# Fitting an antibody Fv to a surface-adhesin protein E-like domain

The target is a surface-adhesin protein E-like domain-containing protein from Burkholderiales. Every structure and outcome here comes from a model's prediction, and none from an experiment.

Target: MKRLILPLVLICLSATASAQWTPVIVDEMVITYIDRNTLRGPRDKSGLVRMWWLMDYQLVQIADERGYFSRLHHSEFDCKGQRMRLLSVALLSEHMGLGEVVFEDPVPRKWTPVQDQSFQDALRDIACINY

Starting Fv: VH: DVQLQESGPSLVKPSQTLSLTCSVTGDSITSRSWSWIRKFPGNRLEYMGFVMLGGSTYYNPSLKSRISITRDTSKNQYYLDLNSVTTEDTATYYCANFNFDYWGQGTLVTVSA VL: DIVLTQSPATLSVTPGNSVSLSCRASQSVKDFLHWYQQKSHESPRLLIKYANELQSGIPSRFSGSGSGTDFTLSINSVETEDFGMYFCQQVLFVPFTFGGGTKLEIK

This is the structural model for those sequences.
């Protein structure tokens, strides 16, 4: 009888440990980072780009009575169209994607439109910079 | 009415550490985020970095990890330390808030043997 | 780093005339662009924030326009107090960067 051991995304912890976090967007409450390593591959003809990115909060955030300081995202951006989707998200108890996983949703979401001048538009510009 | 005042040496020798203080009056240093900017001879401005409300810092990569920005909440001051200076670090140094609507008067620092 | 290119480098104008100063970004900065005035021996003074929002206390003869990569600062009916340096700054992507400046001088 096989036990199914769900490796609690140890994938997210692995991503944060190997990431080269580069800050790209800053306001007073949050710094947004991208993982430069996830942008290093050759361009796919599909025009779709996947990127790990992180929001690091200056003040503690609360989810279900637990505190966290960072949100780790894996997203896909359509460089030919004006849309993106979330592939996974994790909330981490410490800054910069460190500490315990407070919450995780590994389920890819539907494509959503990216509005002009939005934060998501700026992220898409970064993800698609080489397209 | 927020006011910022830079202080520190006007002359620093090469290879030494440049240390500046920004004294803030009219607001608590922990209620805002604070920046250092410098202006080289020839009118080139460079954003050096910031310290945020929660204490996180950002440093311009051009400074090659030579920079440190710290604060002392009990004195309502924040600081710039720039290590291993050269003559290329000769500039007028400004403190400002993160939104850039309050600036100090600036202090000229000359790096010379 | 995002490069901001200001033109012209020097602009000579007779008081009373209107002028426009250009700032071009190497990539889109949306509307995250500020304009500053700096007179001799003074600190920079914020004039316009977010491309077109006039800062409190700045005379209405100053205005800003543009988005993306092309931005303009306009001074309607230049006054003698307006002579000095003008800088643009992008505040969308770190490191925040400044343009090289435009010197506004009397003709």
């Amino acid at each position: 009888m096989k036990r199914l051991i769900l490796p609690l995304v140890l994938i997210c912890l692995s991503a944060t440990a190997s990431a080269q976090w580069t800050p790209v967007i800053v306001d007073e409450m949050v710094i947004t980072y991208i993982d430069r390593n996830t942008l290093r591959g050759p361009r796919d003809k599909s025009g779709l780009v996947r990127m790990w990115w992180l929001m690091d909060y200056q003040l503690v955030q609360i989810a279900d009575e637990r505190g966290y300081f960072s949100r780790l995202h894996h997203s896909e951006f359509d460089c030919k169209g004006q849309r993106m989707r979330l592939l996974s998200v994790a909330l981490l108890s410490e800054h910069m994607g460190l500490g315990e996983v407070v919450f995780e949703d590994p389920v890819p979401r539907k494509w959503t439109p990216v509005q002009d001048q939005s934060f998501q538009d700026a992220l898409r510009d970064i993800a698609c910079i080489n397209y | 009415d927020v006011q910022l005042q830079e202080s520190g040496p006007s002359l620093v020798k090469p290879s030494q550490t440049l240390s500046l203080t920004c004294s803030v009056t009219g607001d608590s240093i922990t209620s805002r985020s604070w920046s250092w900017i410098r202006k080289f001879p020839g009118n080139r401005l460079e954003y050096m970095g910031f310290v945020m409300l929660g204490g996180s810092t950002y440093y311009n990569p051009s400074l090659k990890s030579r920079i440190s920005i710290t604060r002392d909440t009990s004195k309502n001051q924040y600081y710039l330390d720039l290590n291993s200076v050269t003559t290329e670090d000769t500039a007028t140094y400004y403190c400002a808030n993160f939104n850039f609507d309050y600036w100090g008067q600036g202090t000229l620092v000359t790096v010379s043997a | 780093d995002i490069v901001l290119t200001q033109s012209p480098a020097t602009l000579s104008v007779t008081p009373g005339n209107s002028v426009s100063l250009s700032c071009r970004a190497s990539q889109s900065v949306k509307d995250f662009l500020h304009w500053y005035q700096q007179k001799s021996h003074e600190s920079p003074r914020l004039l316009i924030k977010y491309a077109n929002e006039l800062q409190s206390g700045i005379p209405s003869r100053f205005s800003g326009s543009g988005s993306g990569t092309d931005f303009t600062l306009s001074i309607n009916s230049v006054e003698t107090e307006d002579f000095g340096m003008y800088f643009c700054q992008q505040v969308l992507f770190v490191p925040f960067t400044f343009g090289g400046g435009t010197k506004l001088e009397i003709k």

Binder residues carry H: or L: for the heavy or light chain, and target residues have no prefix. Numbering runs sequentially along each chain.

The starting design sits across the target's P23–D27 strand. H:F50, H:M52 and H:F98 gather around V26, while L:V94 pairs backbone to backbone with V24. H:G54 and H:S56 hydrogen-bond to Q58, and L:K30, L:L92 and L:F93 meet the helix bearing D121, A122, D125 and I126.

Each mutant is built from, and compared with, the incumbent, meaning the best design so far.

## CDR-H2 and the target helix

Problem: H:L53 grazes E28, M29 and Q58, and L:L92 rests on A122. What does H:L53S + L:L92F do?

Solution: It is predicted to be strongly deleterious, with no reliable binding pose. Phenylalanine may crowd the helix, or serine may remove useful nonpolar surface.

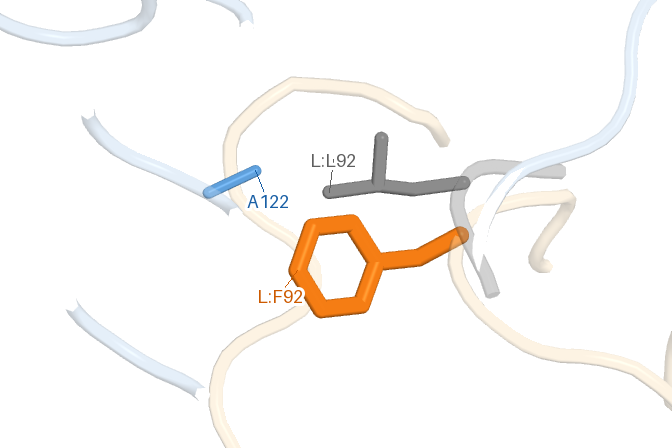
L:L92F beside A122; in close-ups, old side chains are gray, new ones orange and target residues blue. These views use one predicted model apiece and draw its polar contacts as dashes; the text follows the consensus of the predictions, so the two can differ.

Problem: H:F98 lies against V26, D27 and E28, while L:K30 touches Q117 and forms salt bridges with D121 and D125. How does H:F98W + L:K30R fare?

Solution: The pair is predicted to be deleterious. Tryptophan keeps the same partners, but arginine retains only Q117. The lost salt bridges are the likely cost, so positive charge alone seems insufficient here.

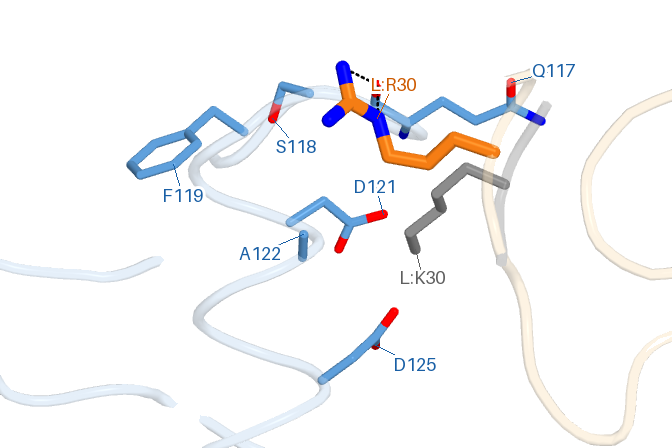
L:K30R with Q117, D121, A122 and D125.

Problem: What follows from H:L53R + L:K30N, replacing the leucine near M29 and the lysine between the two aspartates?

Solution: This mutant is predicted to be strongly deleterious, and its placement is uncertain. Asparagine is short and uncharged, so it cannot form those salt bridges, though arginine may also fit poorly.

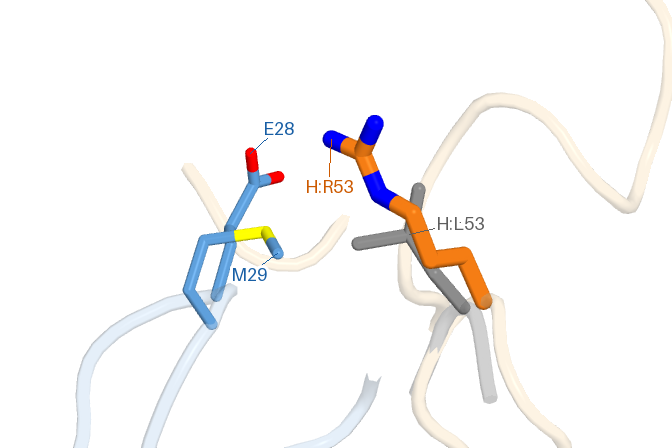
H:L53R near E28 and M29, laid onto the earlier pose.

Problem: H:M52 nestles among V26, E28, I31 and Q58, and L:K30 pairs with D121 and D125. What about H:M52F + L:K30F?

Solution: A strongly deleterious effect is predicted, without a dependable pose. One rigid ring may overfill the methionine's space, while the other leaves the aspartates without their positive partner.

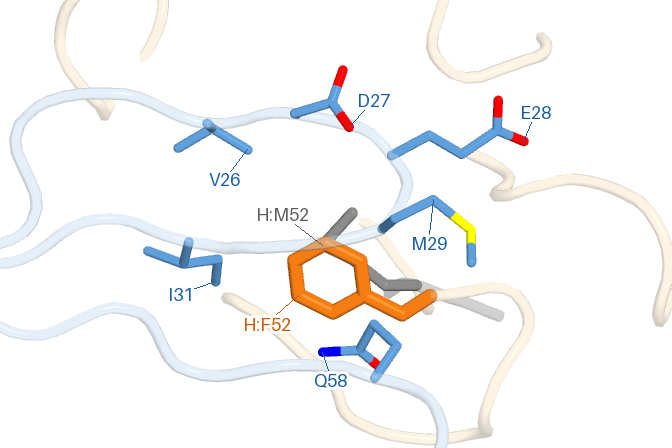
H:M52F among V26, E28, I31 and Q58.

## The E28 loop and CDR-L3

Problem: H:S33 and H:N99 both just reach E28. What happens with H:S33R + H:N99H?

Solution: The changes are predicted to be strongly deleterious, leaving the docking unresolved. Arginine could complement glutamate's charge, but two larger side chains may lack room.

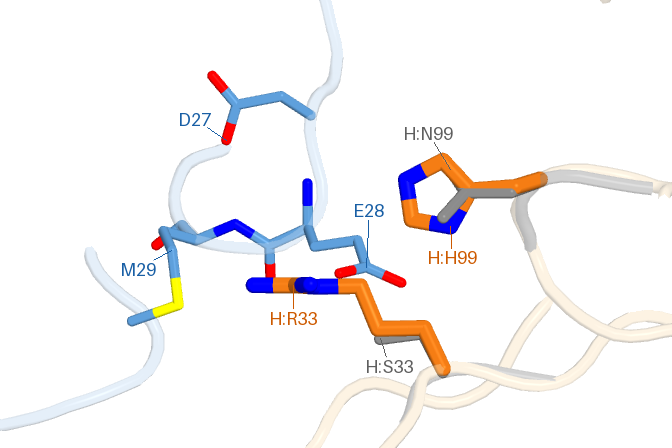
H:S33R + H:N99H near D27, E28 and M29, laid onto the earlier pose.

Problem: L:L92 touches A122, and L:F93 covers I25, A122 and I126. How does L:L92I + L:F93I compare?

Solution: It is predicted to be strongly deleterious, and no credible complex emerges. Both positions stay hydrophobic, so shape probably matters: isoleucine branches near the backbone and lacks a ring's broad face.

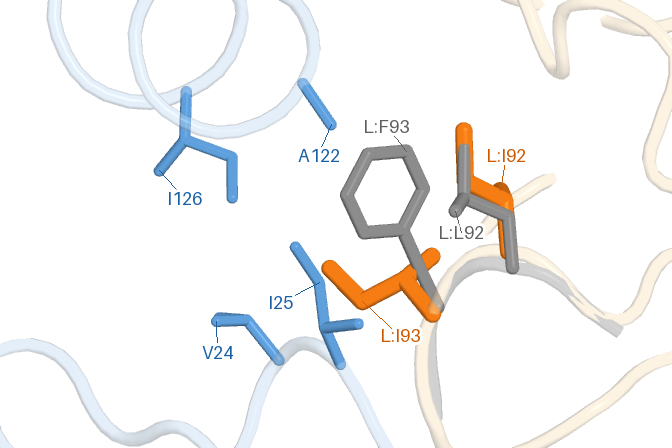
L:L92I + L:F93I near I25, A122 and I126, laid onto the earlier pose.

Problem: H:M52 contacts V26 and I31, while L:F93 spans I25, A122 and I126. What does H:M52F + L:F93E bring?

Solution: The prediction is strongly deleterious, with no settled pose. Glutamate would put a charge on a nonpolar patch near acidic D125, and the heavy-chain ring may add crowding.

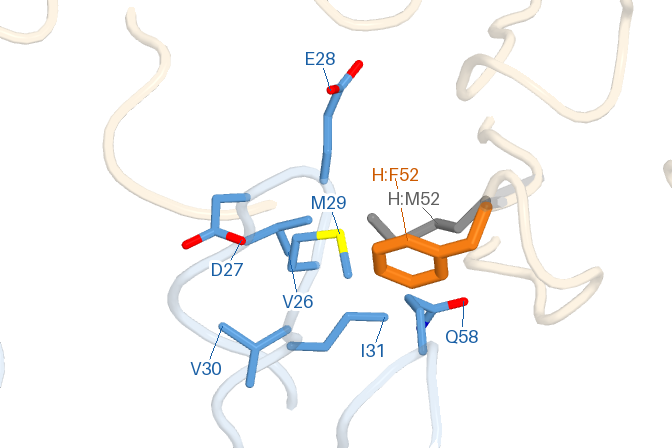
H:M52F near V26, E28 and I31, laid onto the earlier pose.

Problem: H:M52 reaches V26 and I31, and H:L53 skims E28, M29 and Q58. What is the effect of H:M52T + H:L53K?

Solution: Together they are predicted to be strongly deleterious, and the model cannot place the Fv reliably. Two more polar residues probably strip CDR-H2 of useful hydrophobic packing.

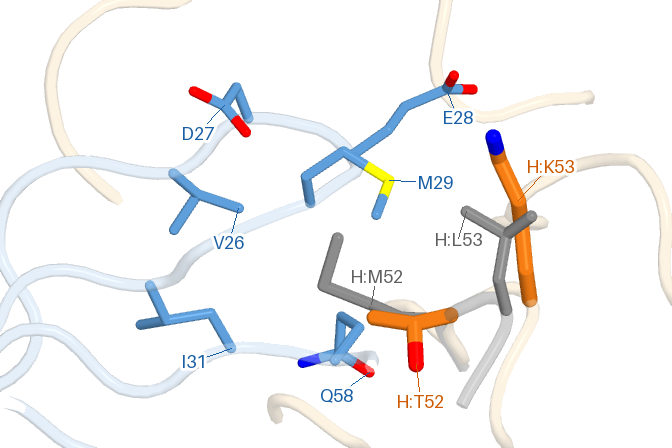
H:M52T + H:L53K near V26, M29 and I31, laid onto the earlier pose.

Problem: H:S33 brushes E28, as H:L53 does E28, M29 and Q58. Where does H:S33P + H:L53I lead?

Solution: This mutant is predicted to be beneficial and becomes the incumbent. Proline now presses against E28, and isoleucine against M29 and L59. Compact nonpolar residues seem to tighten these loose contacts, though their separate contributions are unknown.

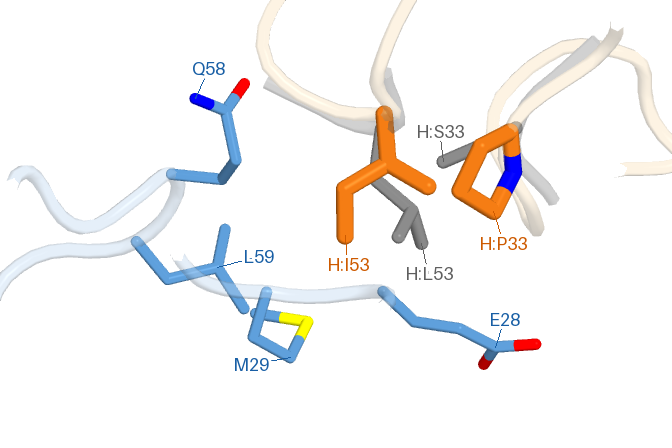
H:S33P + H:L53I with E28, M29, Q58 and L59.

## Around V26 and I25

Problem: H:M52 now touches V26, E28, M29, I31 and Q58, and H:F98 lines V26–E28. How does H:M52V + H:F98Y do?

Solution: It is predicted to be strongly deleterious, yielding no trustworthy pose. Valine may be too short, or tyrosine's hydroxyl may be poorly accommodated.

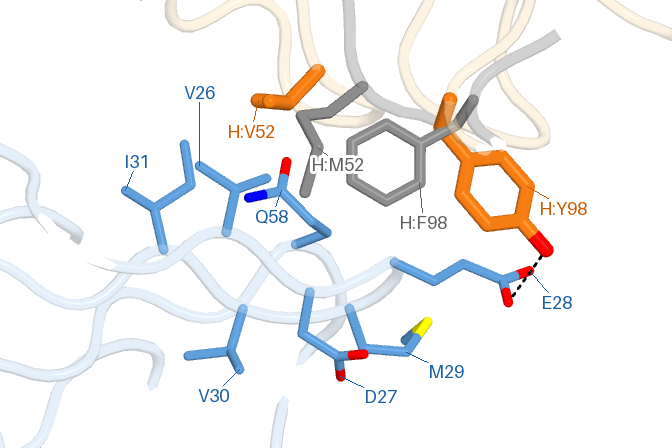
H:M52V + H:F98Y with V26, D27, E28 and I31.

Problem: H:P33 leans on E28, and L:F93 on I25, A122 and I126. What comes of H:P33G + L:F93Y?

Solution: The pair is predicted to be beneficial, and both changes carry forward. Glycine's backbone hydrogen-bonds to E28, using an amide hydrogen that proline lacks. Tyrosine keeps the ring's contacts and adds a hydrogen bond to the A122 backbone. These bonds plausibly outweigh H:I53 losing touch with L59.

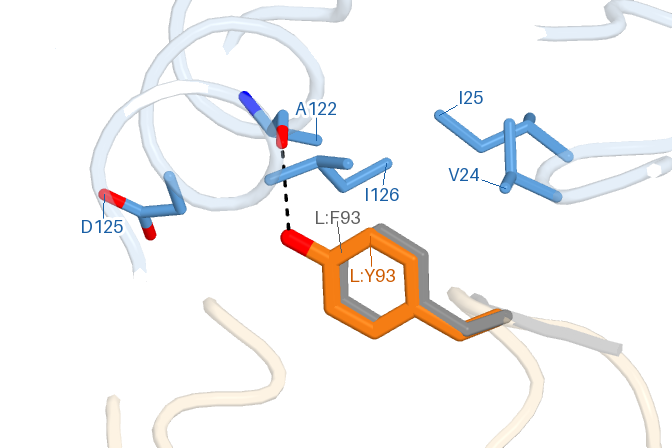
L:F93Y with I25, A122, D125 and I126.

Problem: H:M52 currently contacts E28, M29, V30, I31 and Q58, while L:F96 sits on V26. What does H:M52L + L:F96Y do?

Solution: A beneficial effect is predicted, making this the incumbent. Leucine gives up M29 and V30 but regains V26, which the new tyrosine only grazes. Leucine may fit the hollow between V26 and I31 better, although neither change is tested alone.

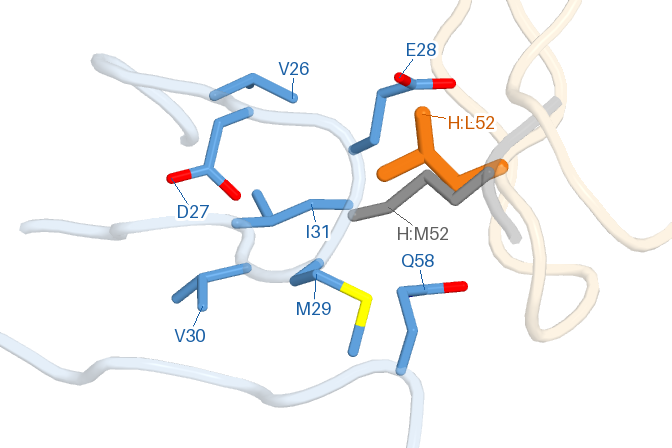
H:M52L among V26, E28, I31 and Q58.

Problem: L:S28 lightly touches D125, and L:Y93 covers I25, A122 and I126 while bonding to A122. How does L:S28H + L:Y93V fare?

Solution: It is predicted to be deleterious. Histidine remains marginal, and valine touches only V24. L:D31 gains a backbone hydrogen bond with Q117, but L:K30 slips off A122. Losing the ring and its hydrogen bond is the likeliest cause.

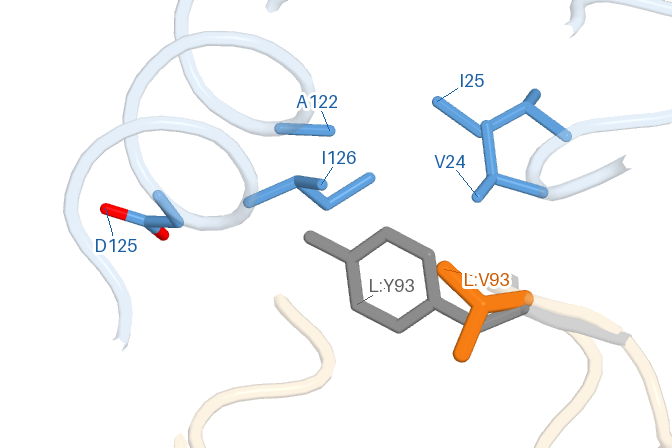
L:Y93V with V24, I25, A122 and I126.

Problem: H:F50 meets V26 and I31, and H:F98 meets V26, D27 and E28. What follows from H:F50W + H:F98V?

Solution: This is predicted to be strongly deleterious, with the pose left in doubt. Enlarging one side chain and shrinking the other probably spoils the fit around V26.

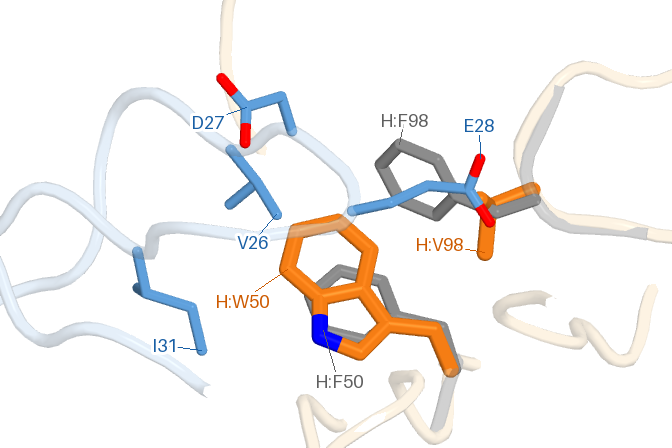
H:F50W + H:F98V near V26, E28 and I31, laid onto the earlier pose.

## Q58 and the rim

Problem: H:S56 hydrogen-bonds to Q58 through backbone and side chain, while L:K30 touches Q117 and A122 and bridges D121 and D125. What about H:S56T + L:K30L?

Solution: The mutant is predicted to be deleterious. Threonine gains I31 and keeps one bond to Q58, but the backbone bonds from H:56 and H:G55 disappear. Leucine retains only Q117, and L:L92 shifts from A122 to I25. The added nonpolar contact apparently cannot repay the lost polar ones.

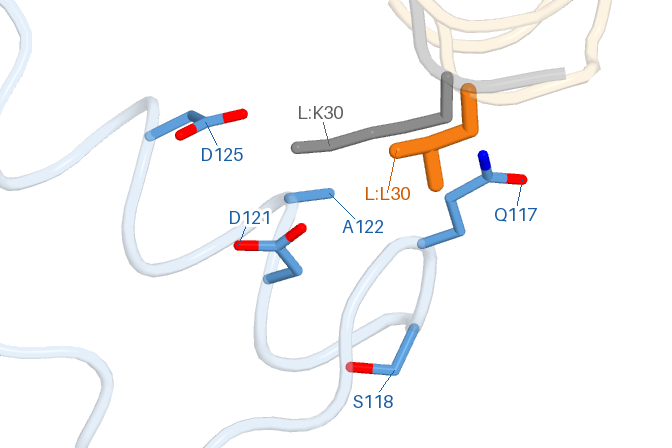
L:K30L with Q117, D121, A122 and D125.

Problem: H:I53 now only skims E28, M29 and Q58, and L:Q27 grazes I129. What does H:I53V + L:Q27M achieve?

Solution: It is predicted to be neutral, so the incumbent stays. Valine settles against M29 and Q58, and methionine against I129. The contacts do not explain why this brings no gain.

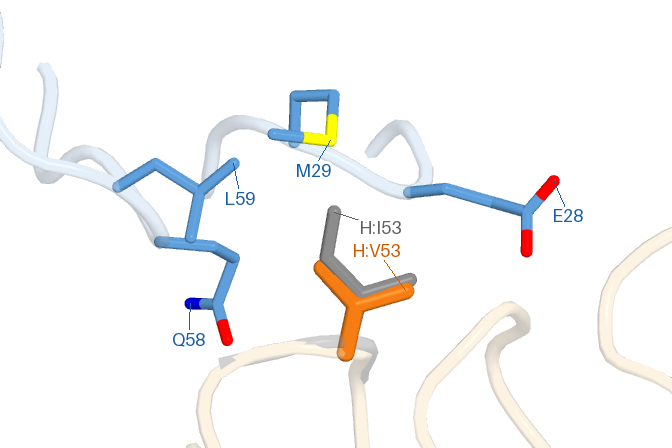
H:I53V with E28, M29, Q58 and L59.

## What the target wants

The best design carries H:S33G + H:M52L + H:L53I + L:F93Y + L:F96Y. It is predicted to be far better than the start, with a confidently modelled interface.

Final Fv: VH: DVQLQESGPSLVKPSQTLSLTCSVTGDSITSRGWSWIRKFPGNRLEYMGFVLIGGSTYYNPSLKSRISITRDTSKNQYYLDLNSVTTEDTATYYCANFNFDYWGQGTLVTVSA VL: DIVLTQSPATLSVTPGNSVSLSCRASQSVKDFLHWYQQKSHESPRLLIKYANELQSGIPSRFSGSGSGTDFTLSINSVETEDFGMYFCQQVLYVPYTFGGGTKLEIK

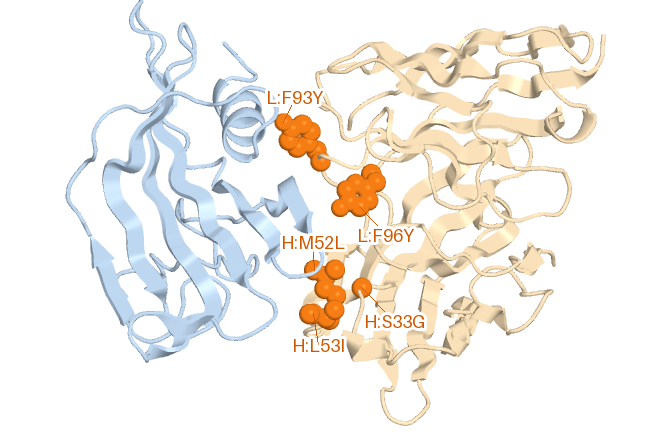
The final complex, with the target pale blue, the binder pale orange and changed side chains as orange spheres.

Because changes come in pairs, advice on any single position is an inference. The predictions favor a snug hydrophobic core around V26 and I31, built from H:F50, H:L52 and H:F98, with L:V94 paired to the V24 backbone. At the helix, they favor lysine at L:30 for D121 and D125, leucine at L:92, and tyrosine at L:93 to cover I25 and I126 and bond to A122.

In the preferred model, H:G33 and H:N99 hydrogen-bond to E28, while H:G54, H:G55 and H:S56 hold Q58. Isoleucine or valine suits H:53. The predictions disfavor replacing L:K30, removing the ring at L:93, crowding E28 with large residues, making H:53 polar, or putting an aromatic or short branched side chain at H:52.